The target is peptide methionine sulfoxide reductase MsrA from the DPANN group, an enzyme that repairs oxidized methionine. The site spans helices and loops that mix acidic, basic and nonpolar side chains.

Target sequence: MKATFGAGCFWHVQESFDKLEGVKSTEVGYMGGHKKEPSYKEVCRGETGHTEVCQVEYDPKKVSYNELLDIFWNIHDPFYKAKTQYRSVIFYHSPKQKELAEKALKGLEKKHKRKPATDIEKAATFWKAEDYHQKYYKKGFLRKVCRM

Starting antibody Fv: VH: DVQLQESGPSLVKPSQTLSLTCSVTGDFTIFVRLSWIRKFPGNRLEYMGYVFASGNANYNPSLKSRISITRDTSKNQYYLDLNSVTTEDTATYYCANIFHNYWGQGTLVTVSA VL: DIVLTQSPATLSVTPGNSVSLSCRASQSVGRFLHWYQQKSHESPRLLIKYASRRASGIPSRFSGSGSGTDFTLSINSVETEDFGMYFCQQTEFLPYTFGGGTKLEIK

Numbering is sequential along each chain. Antibody residues are marked heavy or light, and unmarked residues belong to the target. Each design mutates the template, the best design so far, beginning with this Fv. All structures and binding effects are computed, not measured, and may be mistaken.

## Design 1

Problem: Determine whether binding rises after heavy Y50L+F52S+F99S and light L94F.

Solution: No, predicted binding falls sharply. In the template, heavy Y50 hydrogen-bonds to H112, heavy F52 lies against H76, D77 and P78, and heavy F99 meets I71 and N74. The variant has no reliable pose, plausibly because three interface rings disappear together.

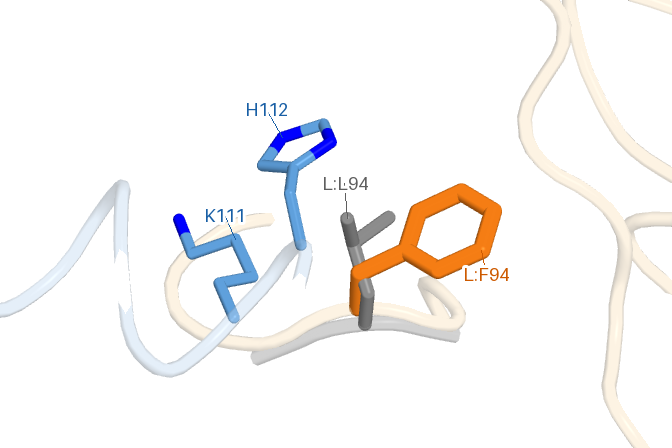
Light L94F overlaid on the template pose near K111 and H112, with the old side chain gray, the new one orange and target residues blue. The close-ups each come from a single predicted structure, whose polar contacts are dashed; the description keeps to bonds found in a majority of the models.

## Design 2

Problem: What verdict would you give heavy T29I+F99R?

Solution: Unfavourable; modelled binding goes down. Isoleucine lacks the hydroxyl of heavy T29 and loses its hydrogen bonds to E15 and R143. Heavy R99 keeps N74 but leaves nonpolar I71. Either loss could matter.

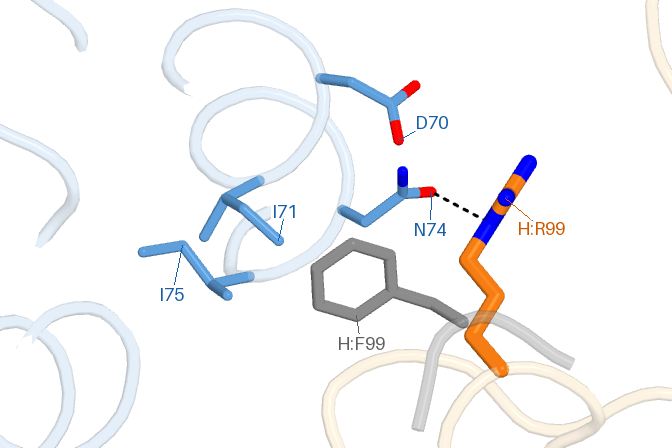
Heavy F99R beside I71 and N74.

## Design 3

Problem: Does the heavy D27N+F52L variant gain or lose affinity?

Solution: It loses much of its predicted affinity. Asparagine removes the charge that pairs heavy D27 with R143, while leucine removes the flat face of heavy F52. With no trustworthy pose, the cause stays open.

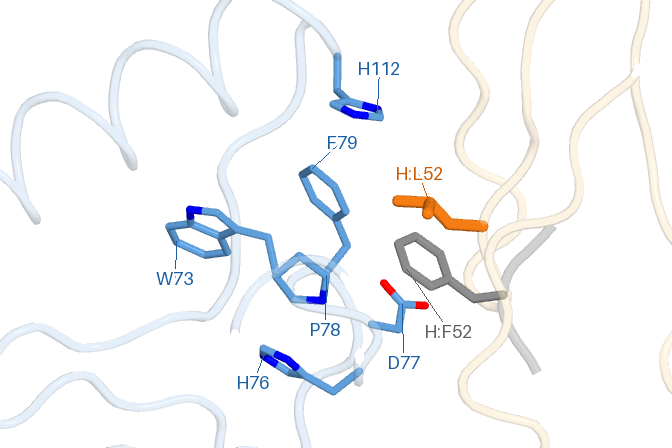
Heavy F52L near H76, D77 and P78.

## Design 4

Problem: Could heavy F99Y and light R53A cost the antibody some grip?

Solution: Yes, the modelled grip loosens. Heavy Y99 preserves the contacts with I71 and N74. The likelier cause is truncating light R53, which gives up a salt bridge to E67 and a hydrogen bond to the K62 backbone.

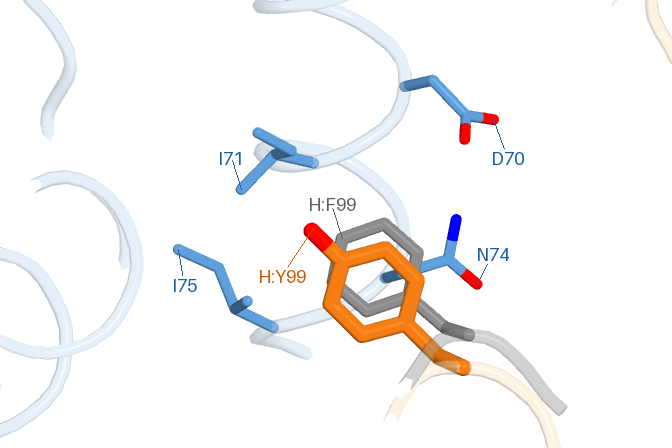
Heavy F99Y beside I71 and N74.

## Design 5

Problem: Does binding rise after heavy F52S+N56Q?

Solution: No, it is predicted to fall steeply, and no dependable pose emerges. Serine is probably too small to cover H76, D77 and P78, and the longer glutamine may misalign the hydrogen bonds heavy N56 makes to D77 and R114.

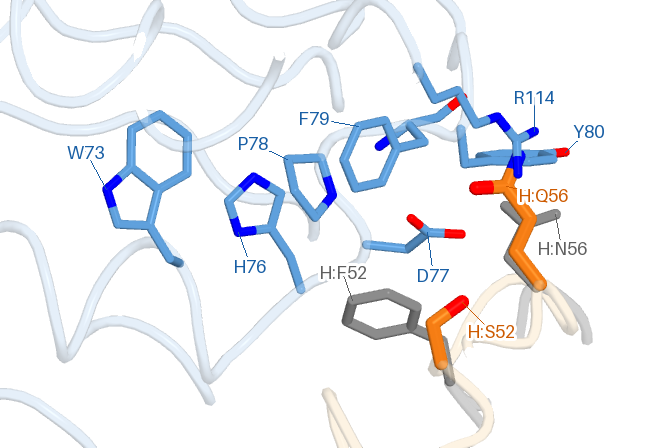
Heavy F52S+N56Q overlaid on the template pose near D77, P78 and R114.

## Design 6

Problem: How would you judge heavy Y50H+F99L for binding?

Solution: Very unfavourable; computed binding drops far. Both mutations shrink aromatic side chains, one facing H112 and the other I71 and N74. Poorer packing is plausible, but the pose is too uncertain to confirm it.

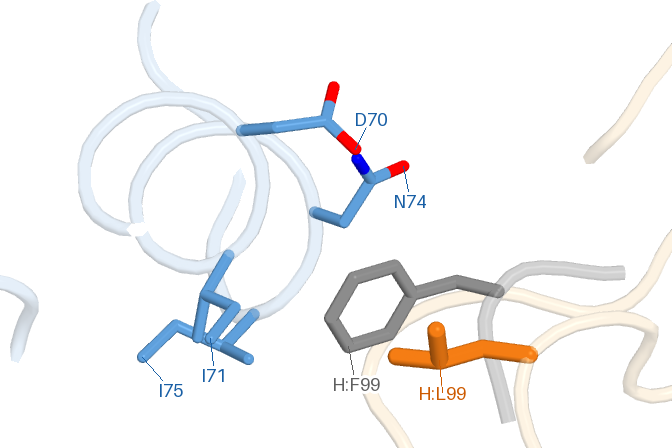
Heavy F99L overlaid on the template pose near I71 and N74.

## Design 7

Problem: Tell me whether heavy S54R with light L94E gains or loses affinity.

Solution: It loses heavily in the prediction, with no settled pose. Arginine may crowd the spot where little heavy S54 hydrogen-bonds to D77, and glutamate may spoil the packing of light L94 against K111 and H112. Opposite charges nearby guarantee nothing.

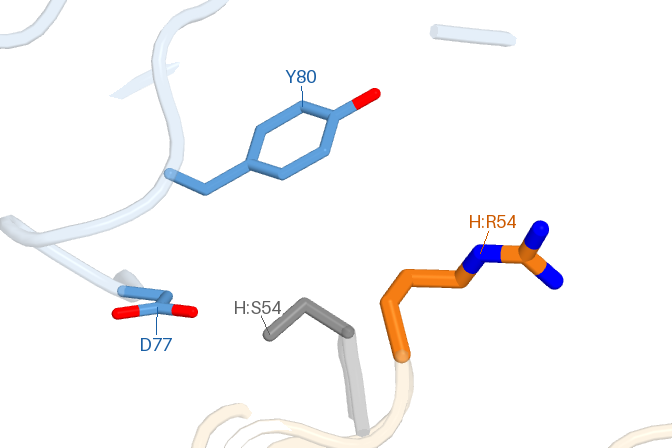
Heavy S54R overlaid on the template pose near D77 and Y80.

## Design 8

Problem: Could heavy N58L and light F93L weaken the grip?

Solution: No, the predicted grip tightens, and this becomes the template. Heavy L58 keeps the H112 contact with a less polar side chain, and light L93 rests against K111, which phenylalanine only grazed. Either leucine may improve the fit.

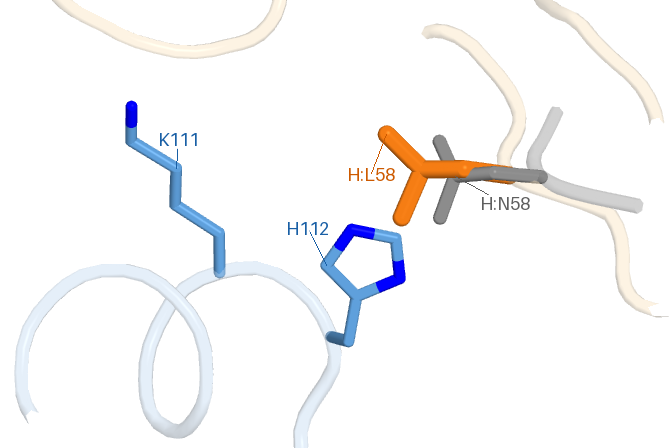
Heavy N58L beside K111 and H112.

## Design 9

Problem: Determine whether binding rises after heavy L58Y and light L94F.

Solution: No, computed binding falls sharply. Heavy Y58 still meets H112, while light F94 loses most of leucine's contact with K111. The rings may be too bulky together, but these small contact changes do not explain so large a drop.

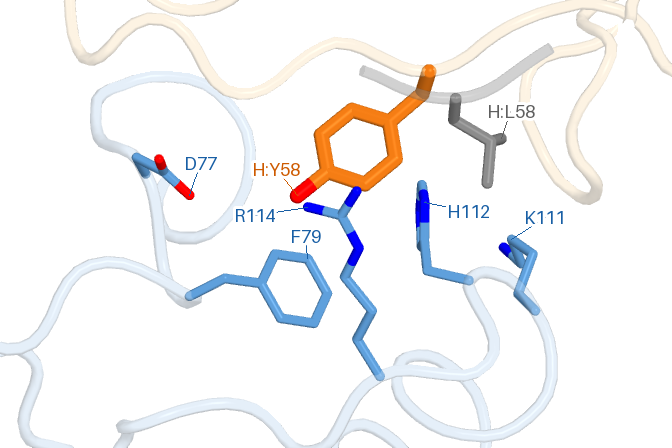
Heavy L58Y near F79, K111 and H112.

## Design 10

Problem: What is your verdict on heavy S54D and light Y50H+R53Y+L93V?

Solution: Strongly unfavourable for predicted binding, with no reliable pose. Charge may explain it: heavy D54 would put an acid beside D77, and light Y53 cannot keep the salt bridge to E67. The hydrogen bond from light Y50 to D70 is also at risk.

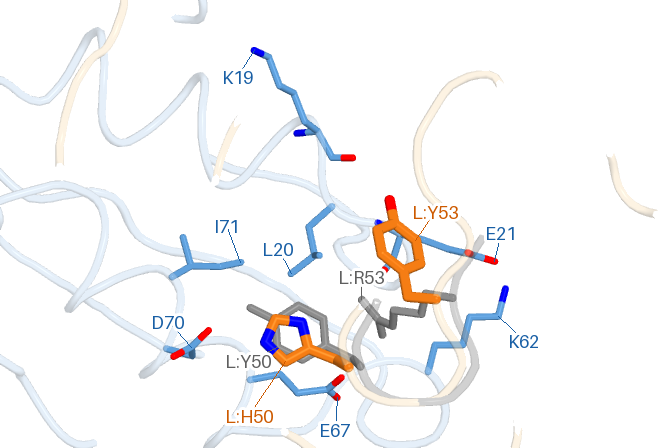
Light Y50H+R53Y overlaid on the template pose near E21, E67 and D70.

## Design 11

Problem: Does heavy F99K with light R53T gain or lose affinity?

Solution: It loses a great deal of modelled affinity. The antibody shifts, and heavy K99 trades I71, N74 and I75 for a hydrogen bond to S16. Light T53 touches L20 and E21 but forfeits the E67 salt bridge. Light R31 takes that bridge over, apparently without making up the loss.

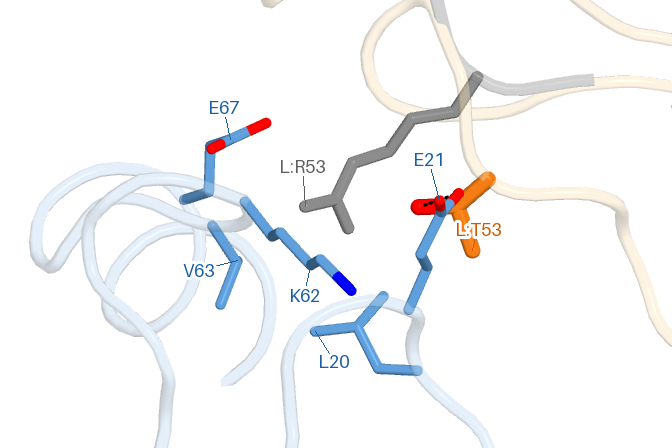
Light R53T near L20, E21 and E67.

## Design 12

Problem: Could heavy R33N+F52R and light F32Y+L94E cost some grip?

Solution: Yes, the predicted grip loosens greatly, leaving no credible pose. Charges replace nonpolar side chains against the H76–F79 loop and K111, and shortening heavy R33 probably breaks its hydrogen bond to N74. The effects cannot be separated.

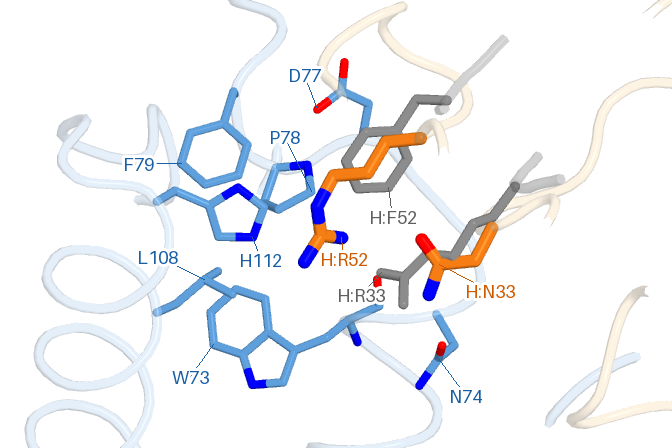
Heavy R33N+F52R overlaid on the template pose near N74, D77 and P78.

## Design 13

Problem: Does binding rise after heavy I30K+N56D?

Solution: No, computed binding stays about flat, and the template stands. Heavy K30 gains a salt bridge to E15 but sits near positive R143. Heavy D56 pairs with R114 but loses asparagine's hydrogen bond to D77. Gains and costs may cancel.

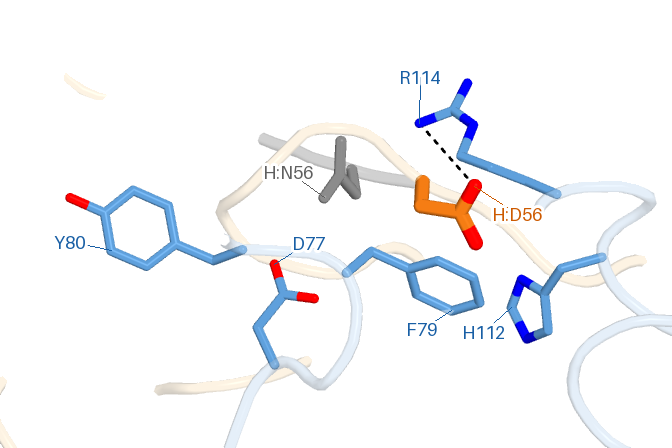
Heavy N56D near D77, H112 and R114.

## Design 14

Problem: How would you rate heavy F52T+S54T+F99L and light Y50F?

Solution: Very unfavourable; expected binding plunges, and the pose is uncertain. Two heavy-chain rings that cover the target between I71 and F79 disappear, as does the light Y50 hydroxyl facing D70. Any of these losses could contribute.

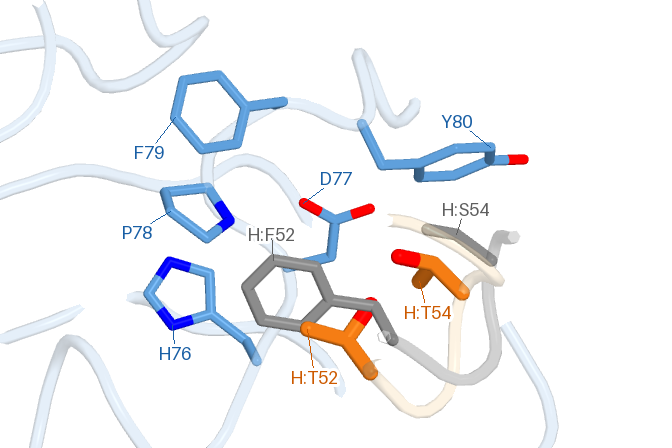
Heavy F52T+S54T overlaid on the template pose near D77, P78 and Y80.

## Design 15

Problem: Tell me whether heavy F52W with light Y50M+E92G+L94F gains or loses affinity.

Solution: Neither; predicted affinity is about unchanged, so the template stays. Heavy W52 still covers H76, D77 and P78, exchanging F79 for N74. The three new light residues only brush D70 or K111. Either their old contacts matter little or the larger ring compensates.

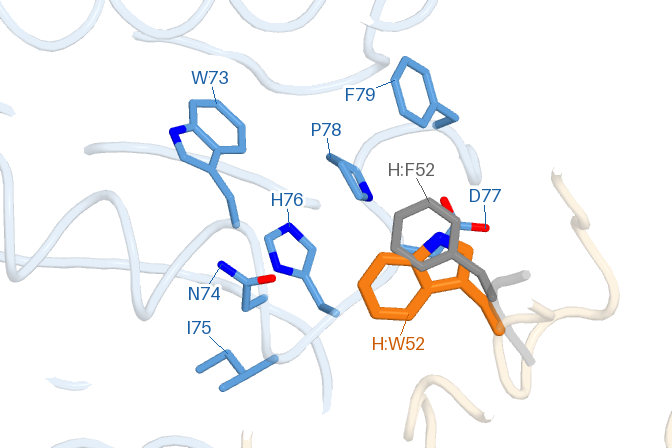
Heavy F52W near N74, H76, D77 and P78.

## Design 16

Problem: Could heavy T29R+I30F+F99Y and light L94M loosen the grip?

Solution: No, the modelled grip tightens greatly, and this becomes the template. Where heavy I30 only skimmed E15, phenylalanine lies against H12, E15 and Y137. Heavy R29 also meets Y137, heavy Y99 retains N74, and light M94 hardly reaches K111.

The pose shifts, pairing light R31 with D70 and light Y50 with N74 while breaking the salt bridge from heavy D27 to R143. The new aromatic packing is an attractive explanation, but no mutation is tested alone.

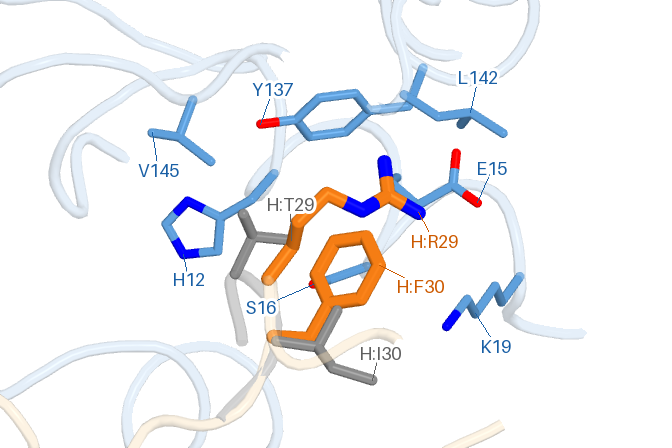
Heavy T29R+I30F near H12, E15 and Y137.

## Design 17

Problem: Determine whether binding rises after heavy Y50L and light R31Y.

Solution: Yes, predicted binding rises, and both mutations are kept. Light Y31 replaces a salt bridge to D70 with a hydrogen bond and packing. Heavy L50 gives up the hydrogen bond to H112, suggesting that bond is dispensable here. Elsewhere, light R53 loses its E67 salt bridge, but heavy R29 pairs with E15, and heavy F52 and heavy L58 reach F79. The benefit may therefore be partly indirect.

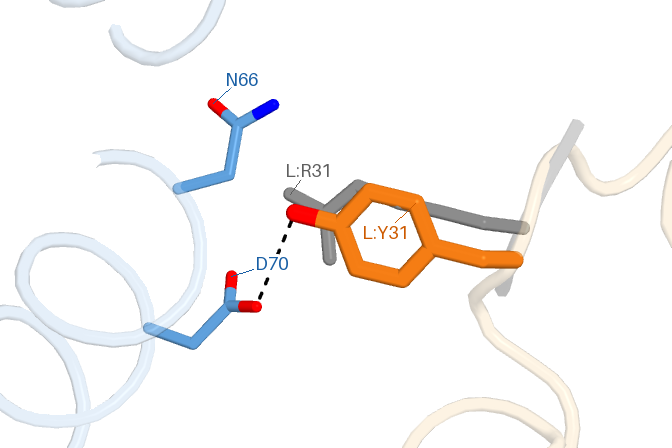
Light R31Y beside N66 and D70.

## What the target wants

The best overall is design 17, predicted to bind far better than the start. It carries heavy T29R+I30F+Y50L+N58L+F99Y and light R31Y+F93L+L94M.

Final sequence: VH: DVQLQESGPSLVKPSQTLSLTCSVTGDFRFFVRLSWIRKFPGNRLEYMGLVFASGNALYNPSLKSRISITRDTSKNQYYLDLNSVTTEDTATYYCANIYHNYWGQGTLVTVSA VL: DIVLTQSPATLSVTPGNSVSLSCRASQSVGYFLHWYQQKSHESPRLLIKYASRRASGIPSRFSGSGSGTDFTLSINSVETEDFGMYFCQQTELMPYTFGGGTKLEIK

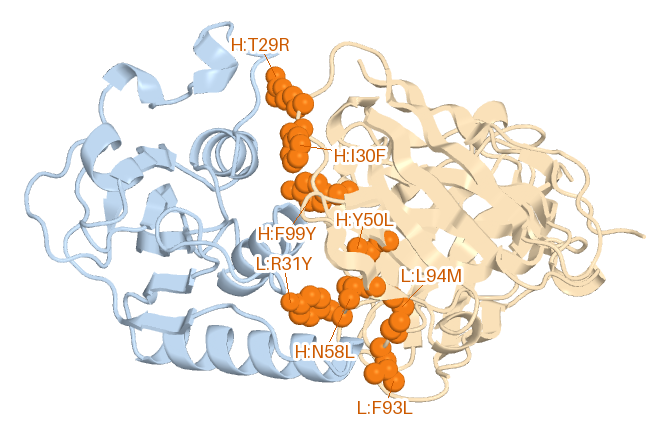
The final complex, with the target pale blue, the antibody pale orange and side chains that differ from the start as orange spheres.

The predictions favor aromatic rings at heavy 52, over D77, P78 and F79, and at heavy 99, against N74 and I75. Beside them, small neutral heavy S54 and heavy N56 supply hydrogen bonds to D77. Around acidic E67 and D70, the models favor tyrosine at light 31 and 50 and arginine at light 53. Aliphatic side chains at heavy 58 and light 93 and 94 suit K110–H112. Arginine at heavy 29 complements E15 and arrives with phenylalanine at heavy 30 in the largest gain.

The predictions disfavor designs that remove the ring at heavy 52 or 99, put a charge at heavy 54 or light 94, or replace light R53. Because every design combines mutations, these preferences remain inferences.